Mutating a nanobody against the toxin YhaV

The starting design is a 117-residue nanobody that sits against a mostly helical surface of YhaV, a toxin from Escherichia coli O6:H1. All structures and binding effects here are computed predictions, not laboratory measurements.

Target sequence: MDFPQRVNGWALYAHPCFQETYDALVAEVEALKGKDPENYQRKAATKLLAVVHKVIEEHITVNPSSPAFRHGKSLGSGKNKDWSRVKFGAGRYRLFFRYSEKEKVIILGWMNDENTLRTYGKKTDAYTVFSKMLKRGHPPADWESLTQETEESH

Starting binder sequence: QLQLVESGGGLVQAGGSMRLSCAASGSIVNKLFGWHRQAPGKQRELVAAIISRGTYYDDSVKGRFTISRDNTKNTVYLQMNSLKVEDTAVYYCARIRRFLLGGGNYWGQGTQVTVSS

Predicted starting complex, target first:
């Protein structure tokens, strides 16, 4: 999917941190399609991309305020508590996002991928990685900085 | 519709170098592009892609090919070094669509690259 785009009445944006992981997955699927156009849809990367799209279209953009997207205290307290996340892929993956009901805007912030799992192992979870990213300001934790960086990337 | 025109192909000796260009009819900012190639009787396969903050390369071209872009000229490039006879193909520039509800890539017309021994 291209960003920005309207989906289910929301203006859907991708922060550069999400865009990097998403585009890498898209490129992997494109490579698989070229090598085996008859069977690439059965490959793990293609199934993962399909689930990412389903999560966006059928869950996040349908009701981004759902309590199912709250992470409790997994990212700590303060401004990080305002981040939402969806779990998918048998709990191996997280997609972190923020939204504004008033503006009808959703910003996809980041998701972990196979490289995250390989680099840090199964013991290092996506919350630990994303907490460090937020501490470094990539993506920014606050709404104003997040929207500014996202708008500047489009 | 974004239109793509490839140029820079031709005949080159093995070990030689060549640079392909892909001129887009509009802005390439924040769009995903790839170079694909199709040898006779084979599938059209992704060779390299330029993503938001990085690149992808097929293993067969890593270290030899470099994809880049110039947003001010709306042009995507493929620098090909240490060319091999196996690199002989029609090379296509593509705007890779990030599928949500189905949709194909936008393709250029292709440019022939022939590597002679």
């Amino acid at each position: 999917m291209d960003f920005p785009q309207r989906v289910n009445g929301w203006a859907l944006y991708a922060h550069p941190c999400f865009q990097e992981t998403y585009d890498a997955l898209v490129a992997e699927v494109e490579a698989l399609k070229g090598k085996d156009p008859e069977n690439y849809q059965r490959k793990a990367a293609t199934k993962l991309l399909a689930v990412v799209h389903k999560v966006i279209e059928e869950h996040i953009t349908v009701n981004p305020s759902s309590p199912a997207f709250r992470h409790g205290k997994s990212l700590g307290s303060g401004k990080n508590k305002d981040w939402s996340r969806v779990k998918f892929g048998a709990g191996r993956y997280r997609l972190f996002f923020r939204y504004s009901e008033k503006e009808k805007v959703i910003i996809l912030g980041w998701m972990n991928d196979e490289n995250t799992l390989r680099t840090y192992g199964k013991k290092t979870d996506a919350y630990t990685v994303f907490s460090k990213m937020l501490k470094r300001g990539h993506p920014p934790a606050d709404w104003e900085s997040l929207t500014q960086e996202t708008e500047e990337s489009h | 519709q974004l239109q793509l025109v490839e140029s820079g192909g031709g005949l080159v000796q093995a070990g030689g170098s060549m640079r392909l260009s892909c001129a887009a009819s509009g802005s390439i900012v924040n769009k995903l592009f790839g170079w694909h190639r199709q040898a006779p009787g084979k599938q059209r396969e992704l060779v390299a892609a330029i993503i938001s903050r990085g690149t992808y390369y097929d293993d067969s071209v890593k270290g030899r090919f470099t994809i880049s872009r110039d947003n001010t000229k709306n042009t995507v490039y493929l620098q090909m070094n240490s060319l091999k006879v196996e690199d002989t193909a029609v090379y296509y520039c593509a705007r890779i669509r990030r599928f949500l509800l189905g949709g194909g890539n936008y393709w250029g017309q292709g440019t022939q690259v022939t590597v002679s021994s």

Numbering is sequential along each chain and follows no antibody scheme. The binder's L32, L46, I51, Y56 and I96 lie along the target helix that carries D23, V26, E30 and A31. Binder H36 and N105 both hydrogen bond to target E30, and binder D58 forms a salt bridge with target K35. In CDR3, the arginines R95, R97 and R98 all pair with target D2. Each new design is built on the best so far, the incumbent.

The first mutation, G103E, is expected to strengthen the complex with the target. The CDR3 glycine has no lasting contact, while the glutamate just reaches target K33. Attraction between opposite charges may help, though so faint a contact is thin evidence. G103E is carried forward.

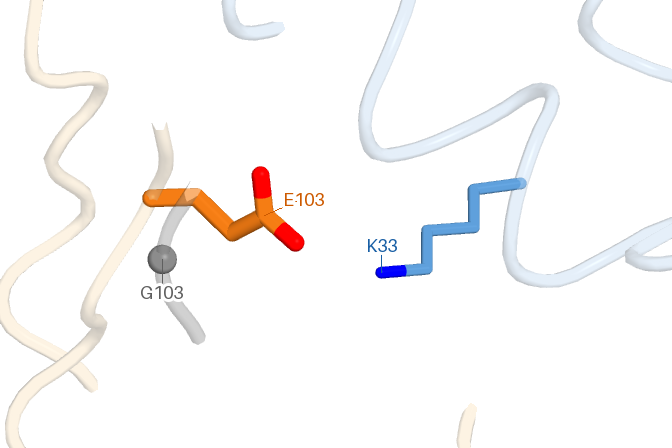
G103E beside target K33, with the old residue in gray, the new one in orange and target residues in blue. Here and below, any dashes link polar atoms that lie close in one sampled model; some don't hold up in repeat predictions, and the text doesn't count them.

Introducing I28T into the binder decreases its predicted affinity. Neither isoleucine nor threonine keeps a contact with the target from this CDR1 position, and binder L100 even gains a backbone hydrogen bond to target Y40. The contacts do not explain the loss.

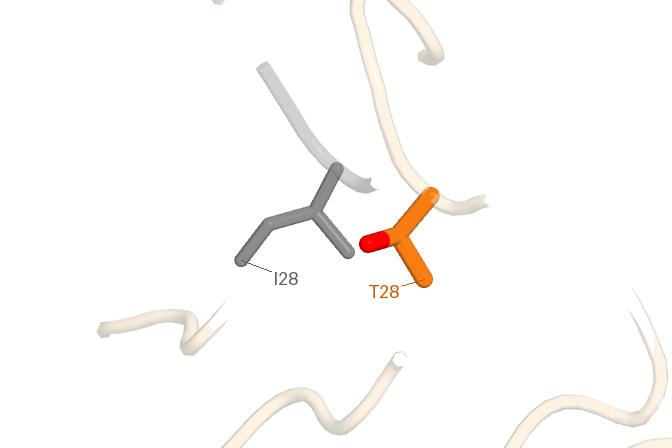
I28T, with no target residue close enough to draw.

As I read the prediction, Y56V/L100P is a loss for binding. In CDR2, the tyrosine rests on target A31 and the valine on A27 instead. In CDR3, position 100 trades a faint contact with target H53 for one with M1. Binder R53 leaves target E20, though new contacts appear elsewhere. Either the smaller side chain or a proline-constrained loop could be responsible.

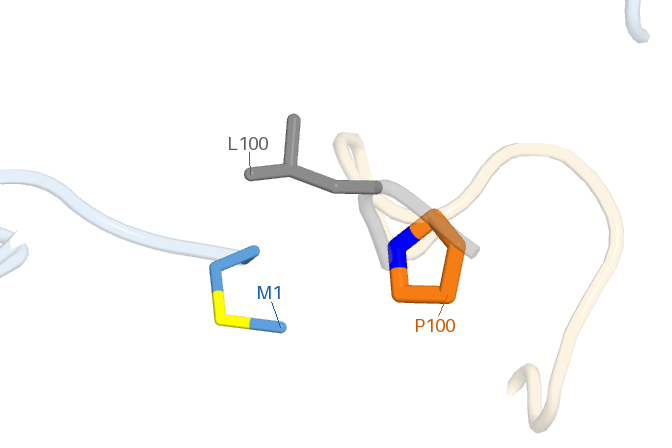
L100P and target M1, with the old binder laid onto the new pose.

Mutation I51S, set against the incumbent, is predicted to underperform it. The CDR2 isoleucine covers target E20, D23 and A24, whereas serine reaches only D23, with which it forms a hydrogen bond. Binder R53 also loses target E20. The new bond and some added CDR3 contacts apparently do not repay the lost coverage.

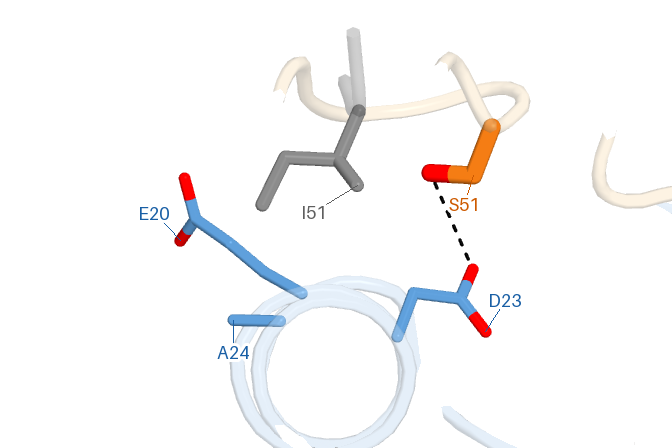
I51S with target E20, D23 and A24.

Introduce N30S/I51S and what you get is a computed decline in binding. Position 30 in CDR1 only grazes the target, before and after, and S51 again exchanges broad contact for a hydrogen bond to target D23. The pose shifts, giving binder R53 a salt bridge with target E20 while Y56 comes off target A31. N30S does not rescue I51S.

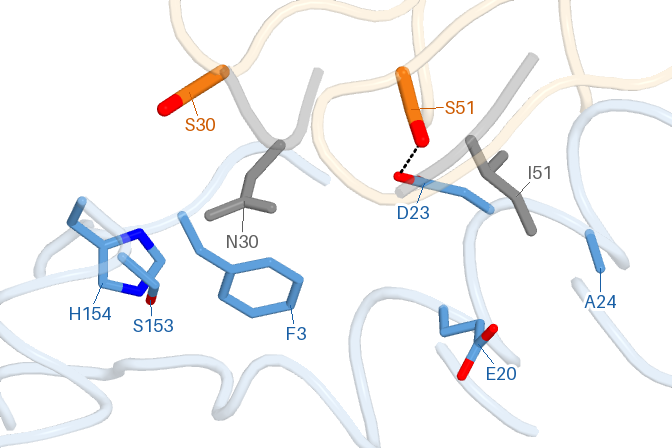
N30S/I51S with target F3, E20, D23, A24, S153 and H154.

The L100Y design is compared with the incumbent, and its modelled binding is judged worse. Like the leucine, the tyrosine only brushes target H53, so the larger ring adds little of its own. Binder R53 loses target E20 while several other contacts form, leaving no clear cause.

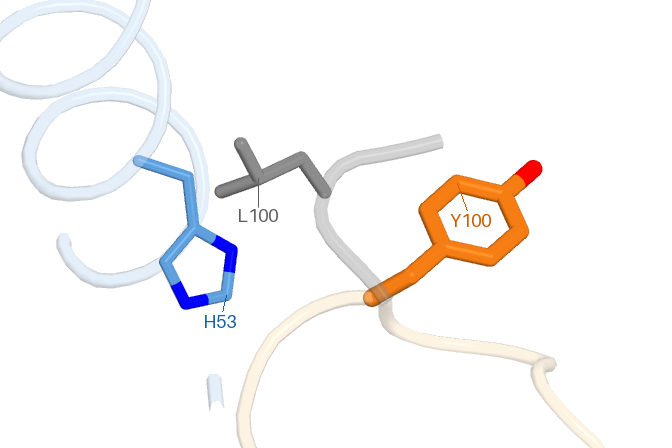
L100Y and target H53, with the old binder overlaid on the new pose.

Note that I96N/N105R is expected to weaken the complex greatly. Both original CDR3 residues meet target E30, I96 by lying against it and N105 through a hydrogen bond. The mutant cannot be placed reliably on the target. Arginine might seem a natural partner for glutamate, but this site may depend more on fit than on charge.

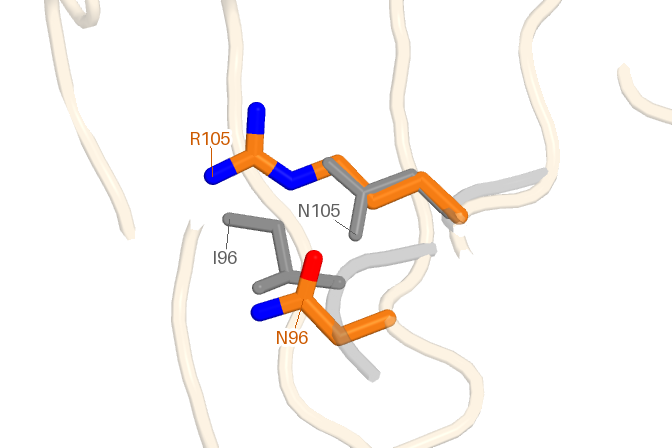
I96N/N105R, with the old binder laid onto the new pose and no target residue near enough to draw.

Introducing R53K/N105S sharply decreases predicted affinity. In the incumbent, R53 of CDR2 leans on target E20 and N105 hydrogen bonds to target E30; the mutant has no dependable pose. This design and the previous one both replace N105, which suggests its bond matters, but neither isolates it.

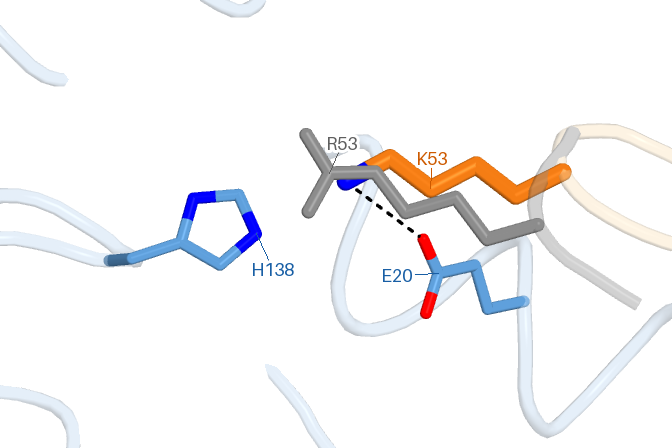
R53K with target E20 and H138.

The way I see it, I51S/I96L is a predicted gain for binding. S51 gives up target A24 but stays against D23 and now hydrogen bonds to E20. L96 lies on target E30 as the isoleucine did. Binder R98 gains target V29 and Y40, while H36 loses its bond to target E30. Since I51S alone is unfavorable, I96L makes the difference in this pairing, perhaps by repositioning CDR3. Both mutations join G103E in the incumbent.

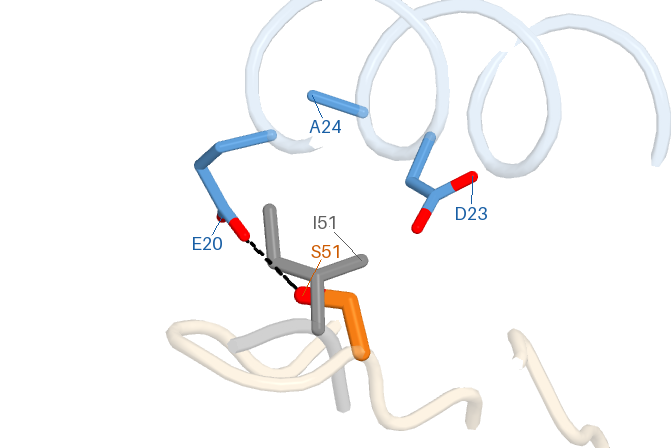
I51S among target E20, D23 and A24.

For L100W, the computed standing is far below the incumbent. By now L100 is well seated against target H53, K54 and E57, with a backbone hydrogen bond to H53. With tryptophan there, no trustworthy pose emerges. The double ring may be too bulky for the place leucine occupies.

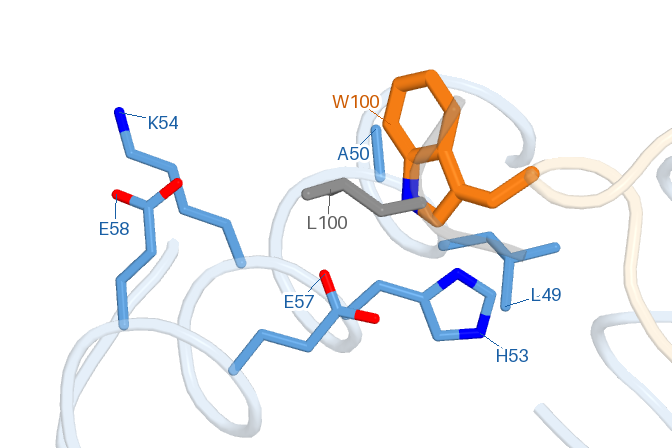
L100W with target L49, A50, H53, K54, E57 and E58.

Introduce D58W/L96K and the result is a steep decline in predicted binding. Tryptophan cannot reproduce the salt bridge from CDR2's D58 to target K35, and lysine puts a charge where leucine rests against target E30. Either could be costly, but the mutant's placement is too uncertain to show new contacts.

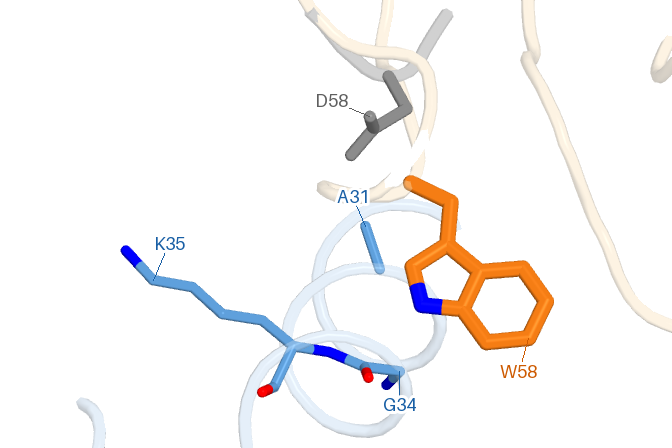
D58W with target A31, G34 and K35.

The K31L/E103D design is weighed against the incumbent, and its predicted binding is far worse. Position 31 in CDR1 has no persistent target contact in either form. Binder E103 has a salt bridge with target K33, which the shorter aspartate lacks here. The pose shifts, and contacts with target E20, A31 and G34 are lost as others form. The two mutations' effects cannot be separated in this design.

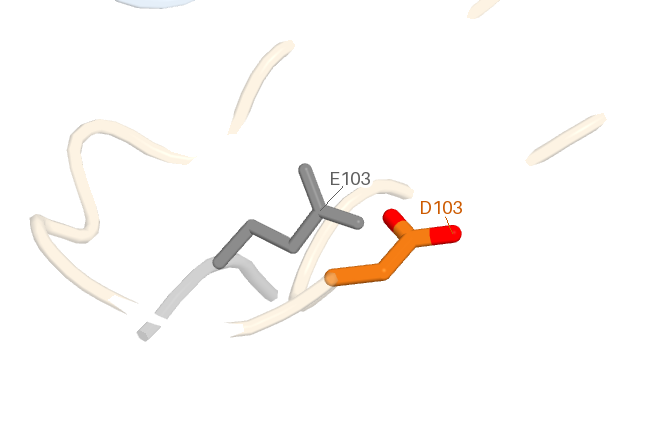
E103D, with the old binder overlaid on the new pose and no target residue within drawing range.

L96K/L100N is expected to weaken the complex severely. It replaces two CDR3 leucines, one against target E30 and the other against H53, K54 and E57, with a charged and a polar side chain. No reliable pose results, so the loss of nonpolar contact is only a plausible explanation.

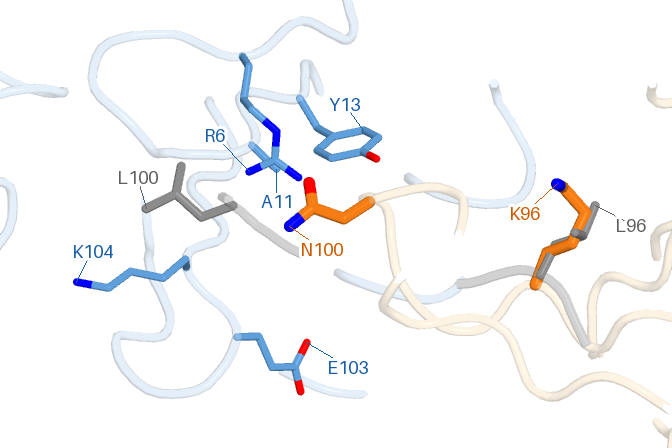
L96K/L100N with the target's R6, A11, Y13, E103 and K104, the old binder laid onto the new pose.

Introducing N30Q/E103D leaves predicted affinity about unchanged. Q30 still touches target S153 but drops the hydrogen bond to its backbone. D103 keeps the salt bridge with target K33 and, like the glutamate, sits near the like charge of target E30. Aspartate can evidently serve here, which hints that the K31L/E103D loss involves K31L or that particular combination. The incumbent stays.

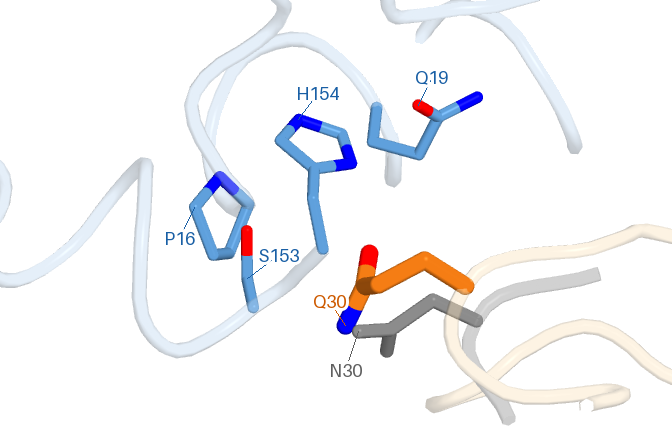
N30Q with target P16, Q19, S153 and H154.

To my eye, S51G/L100P is close to a non-event for modelled binding. Glycine loses the hydrogen bond to target E20 and only skims D23, while proline gives up the leucine's contacts. The pose shifts, and new contacts with target P16, A27 and H154 may compensate. Neither mutation is kept.

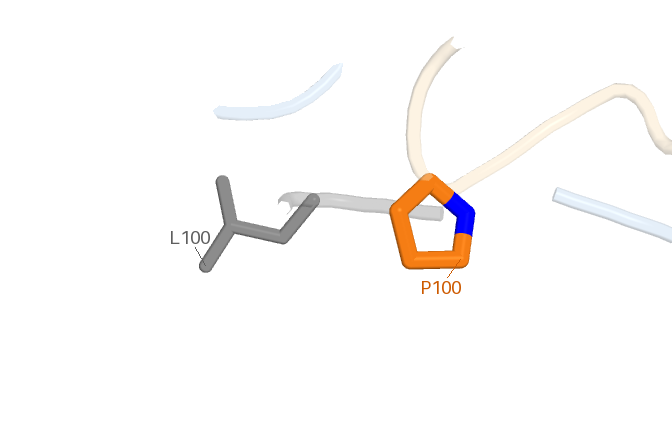
L100P, with the old binder laid onto the new pose and no target residue close enough to show.

Mutation L100F is computed to underperform the incumbent. Phenylalanine keeps contact with target H53 and K54 but loses E57 and the backbone hydrogen bond to H53. The neighboring binder residues R98 and F99 also lose contacts. As with tyrosine and tryptophan, an aromatic ring seems to suit this position less well than leucine.

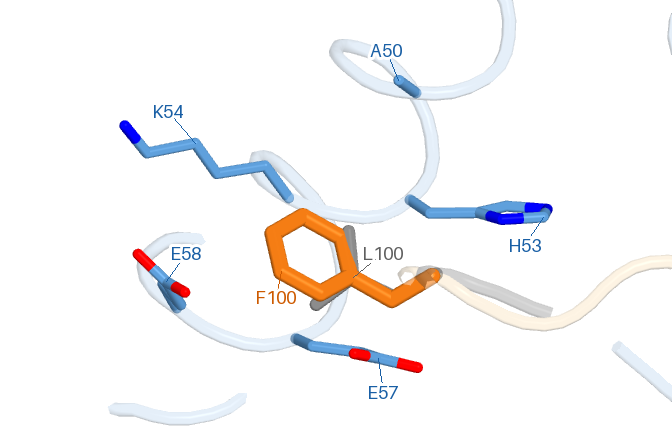
L100F with target A50, H53, K54, E57 and E58.

Introduce R98Y/F99I and what you get is a predicted improvement in binding. Y98 retains the backbone-to-backbone hydrogen bond with target M1 and the contacts with L49 and H53, adds A50, and lets go of Y22, V29 and Y40. I99 loses the phenylalanine's contact with target M1. Binder H36 regains its bond to target E30 and E103 no longer crowds that like charge, though L100 loses some contact. The ring's fit and the better surroundings for E30 may both contribute, but neither mutation is tested alone. Both enter the incumbent.

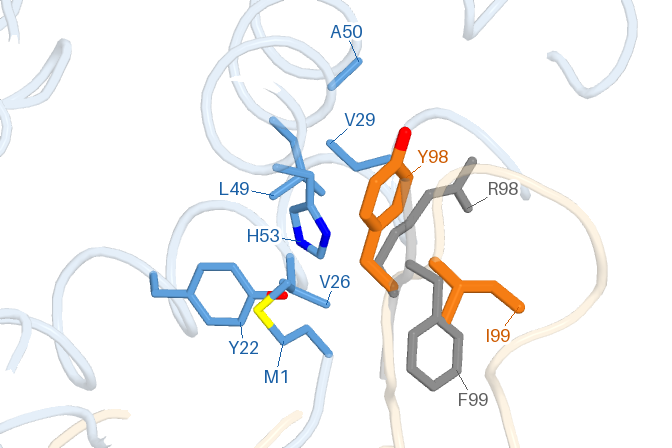
R98Y/F99I with target M1, Y22, V26, V29, L49, A50 and H53.

The V29L/R97K design is set beside the incumbent, and its computed binding is judged worse. In CDR1, valine grazes target S153, and leucine grazes both S153 and H154. K97 preserves the arginine's salt bridge with target D2. The cost may be indirect, since binder H36 loses its bond to target E30 and Y98 comes away from target A50.

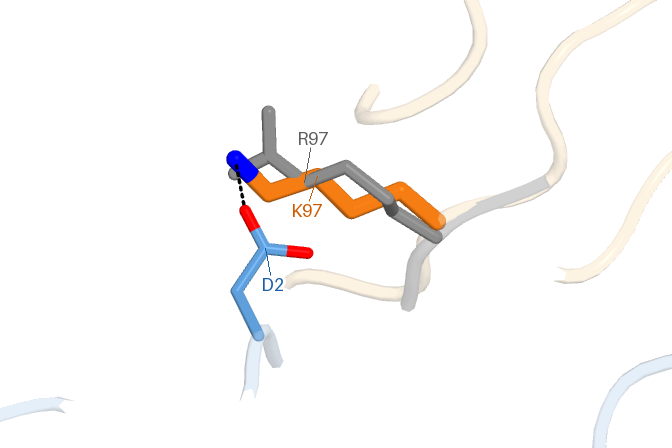
R97K with target D2.

The best design overall is I51S/I96L/R98Y/F99I/G103E. It is predicted to bind far better than the start, and its interface is modelled with confidence.

Final binder sequence: QLQLVESGGGLVQAGGSMRLSCAASGSIVNKLFGWHRQAPGKQRELVAAISSRGTYYDDSVKGRFTISRDNTKNTVYLQMNSLKVEDTAVYYCARLRYILLGEGNYWGQGTQVTVSS

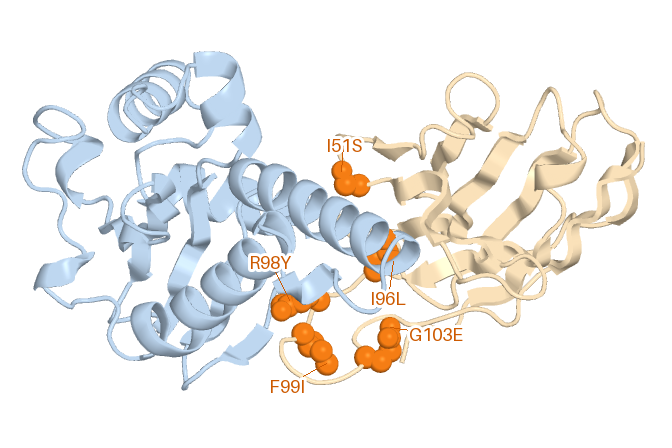
The final complex, with the target in pale blue, the binder in pale orange and the side chains that differ from the start as orange spheres.

The predictions favor a binder that surrounds target E30 with nonpolar side chains at L46 and L96 and hydrogen-bond partners at H36 and N105. Complementary charges lie around this center: binder R95 and R97 meet target D2, R53 meets E20, D58 meets K35, and an acidic residue at 103 meets K33. Binder L32 and Y56 cover target V26 and A31, while Y98, introduced together with I99, joins L100 on the target patch formed by L49, A50 and H53. Serine at binder position 51 is favored only in the company of L96.

The predictions disfavor aromatic side chains at binder position 100. Designs that put asparagine or lysine at 96, or replace N105, D58 or K31, fare much worse, although each carries a second mutation. Positions with no lasting target contact, such as binder I28, are not necessarily free to change.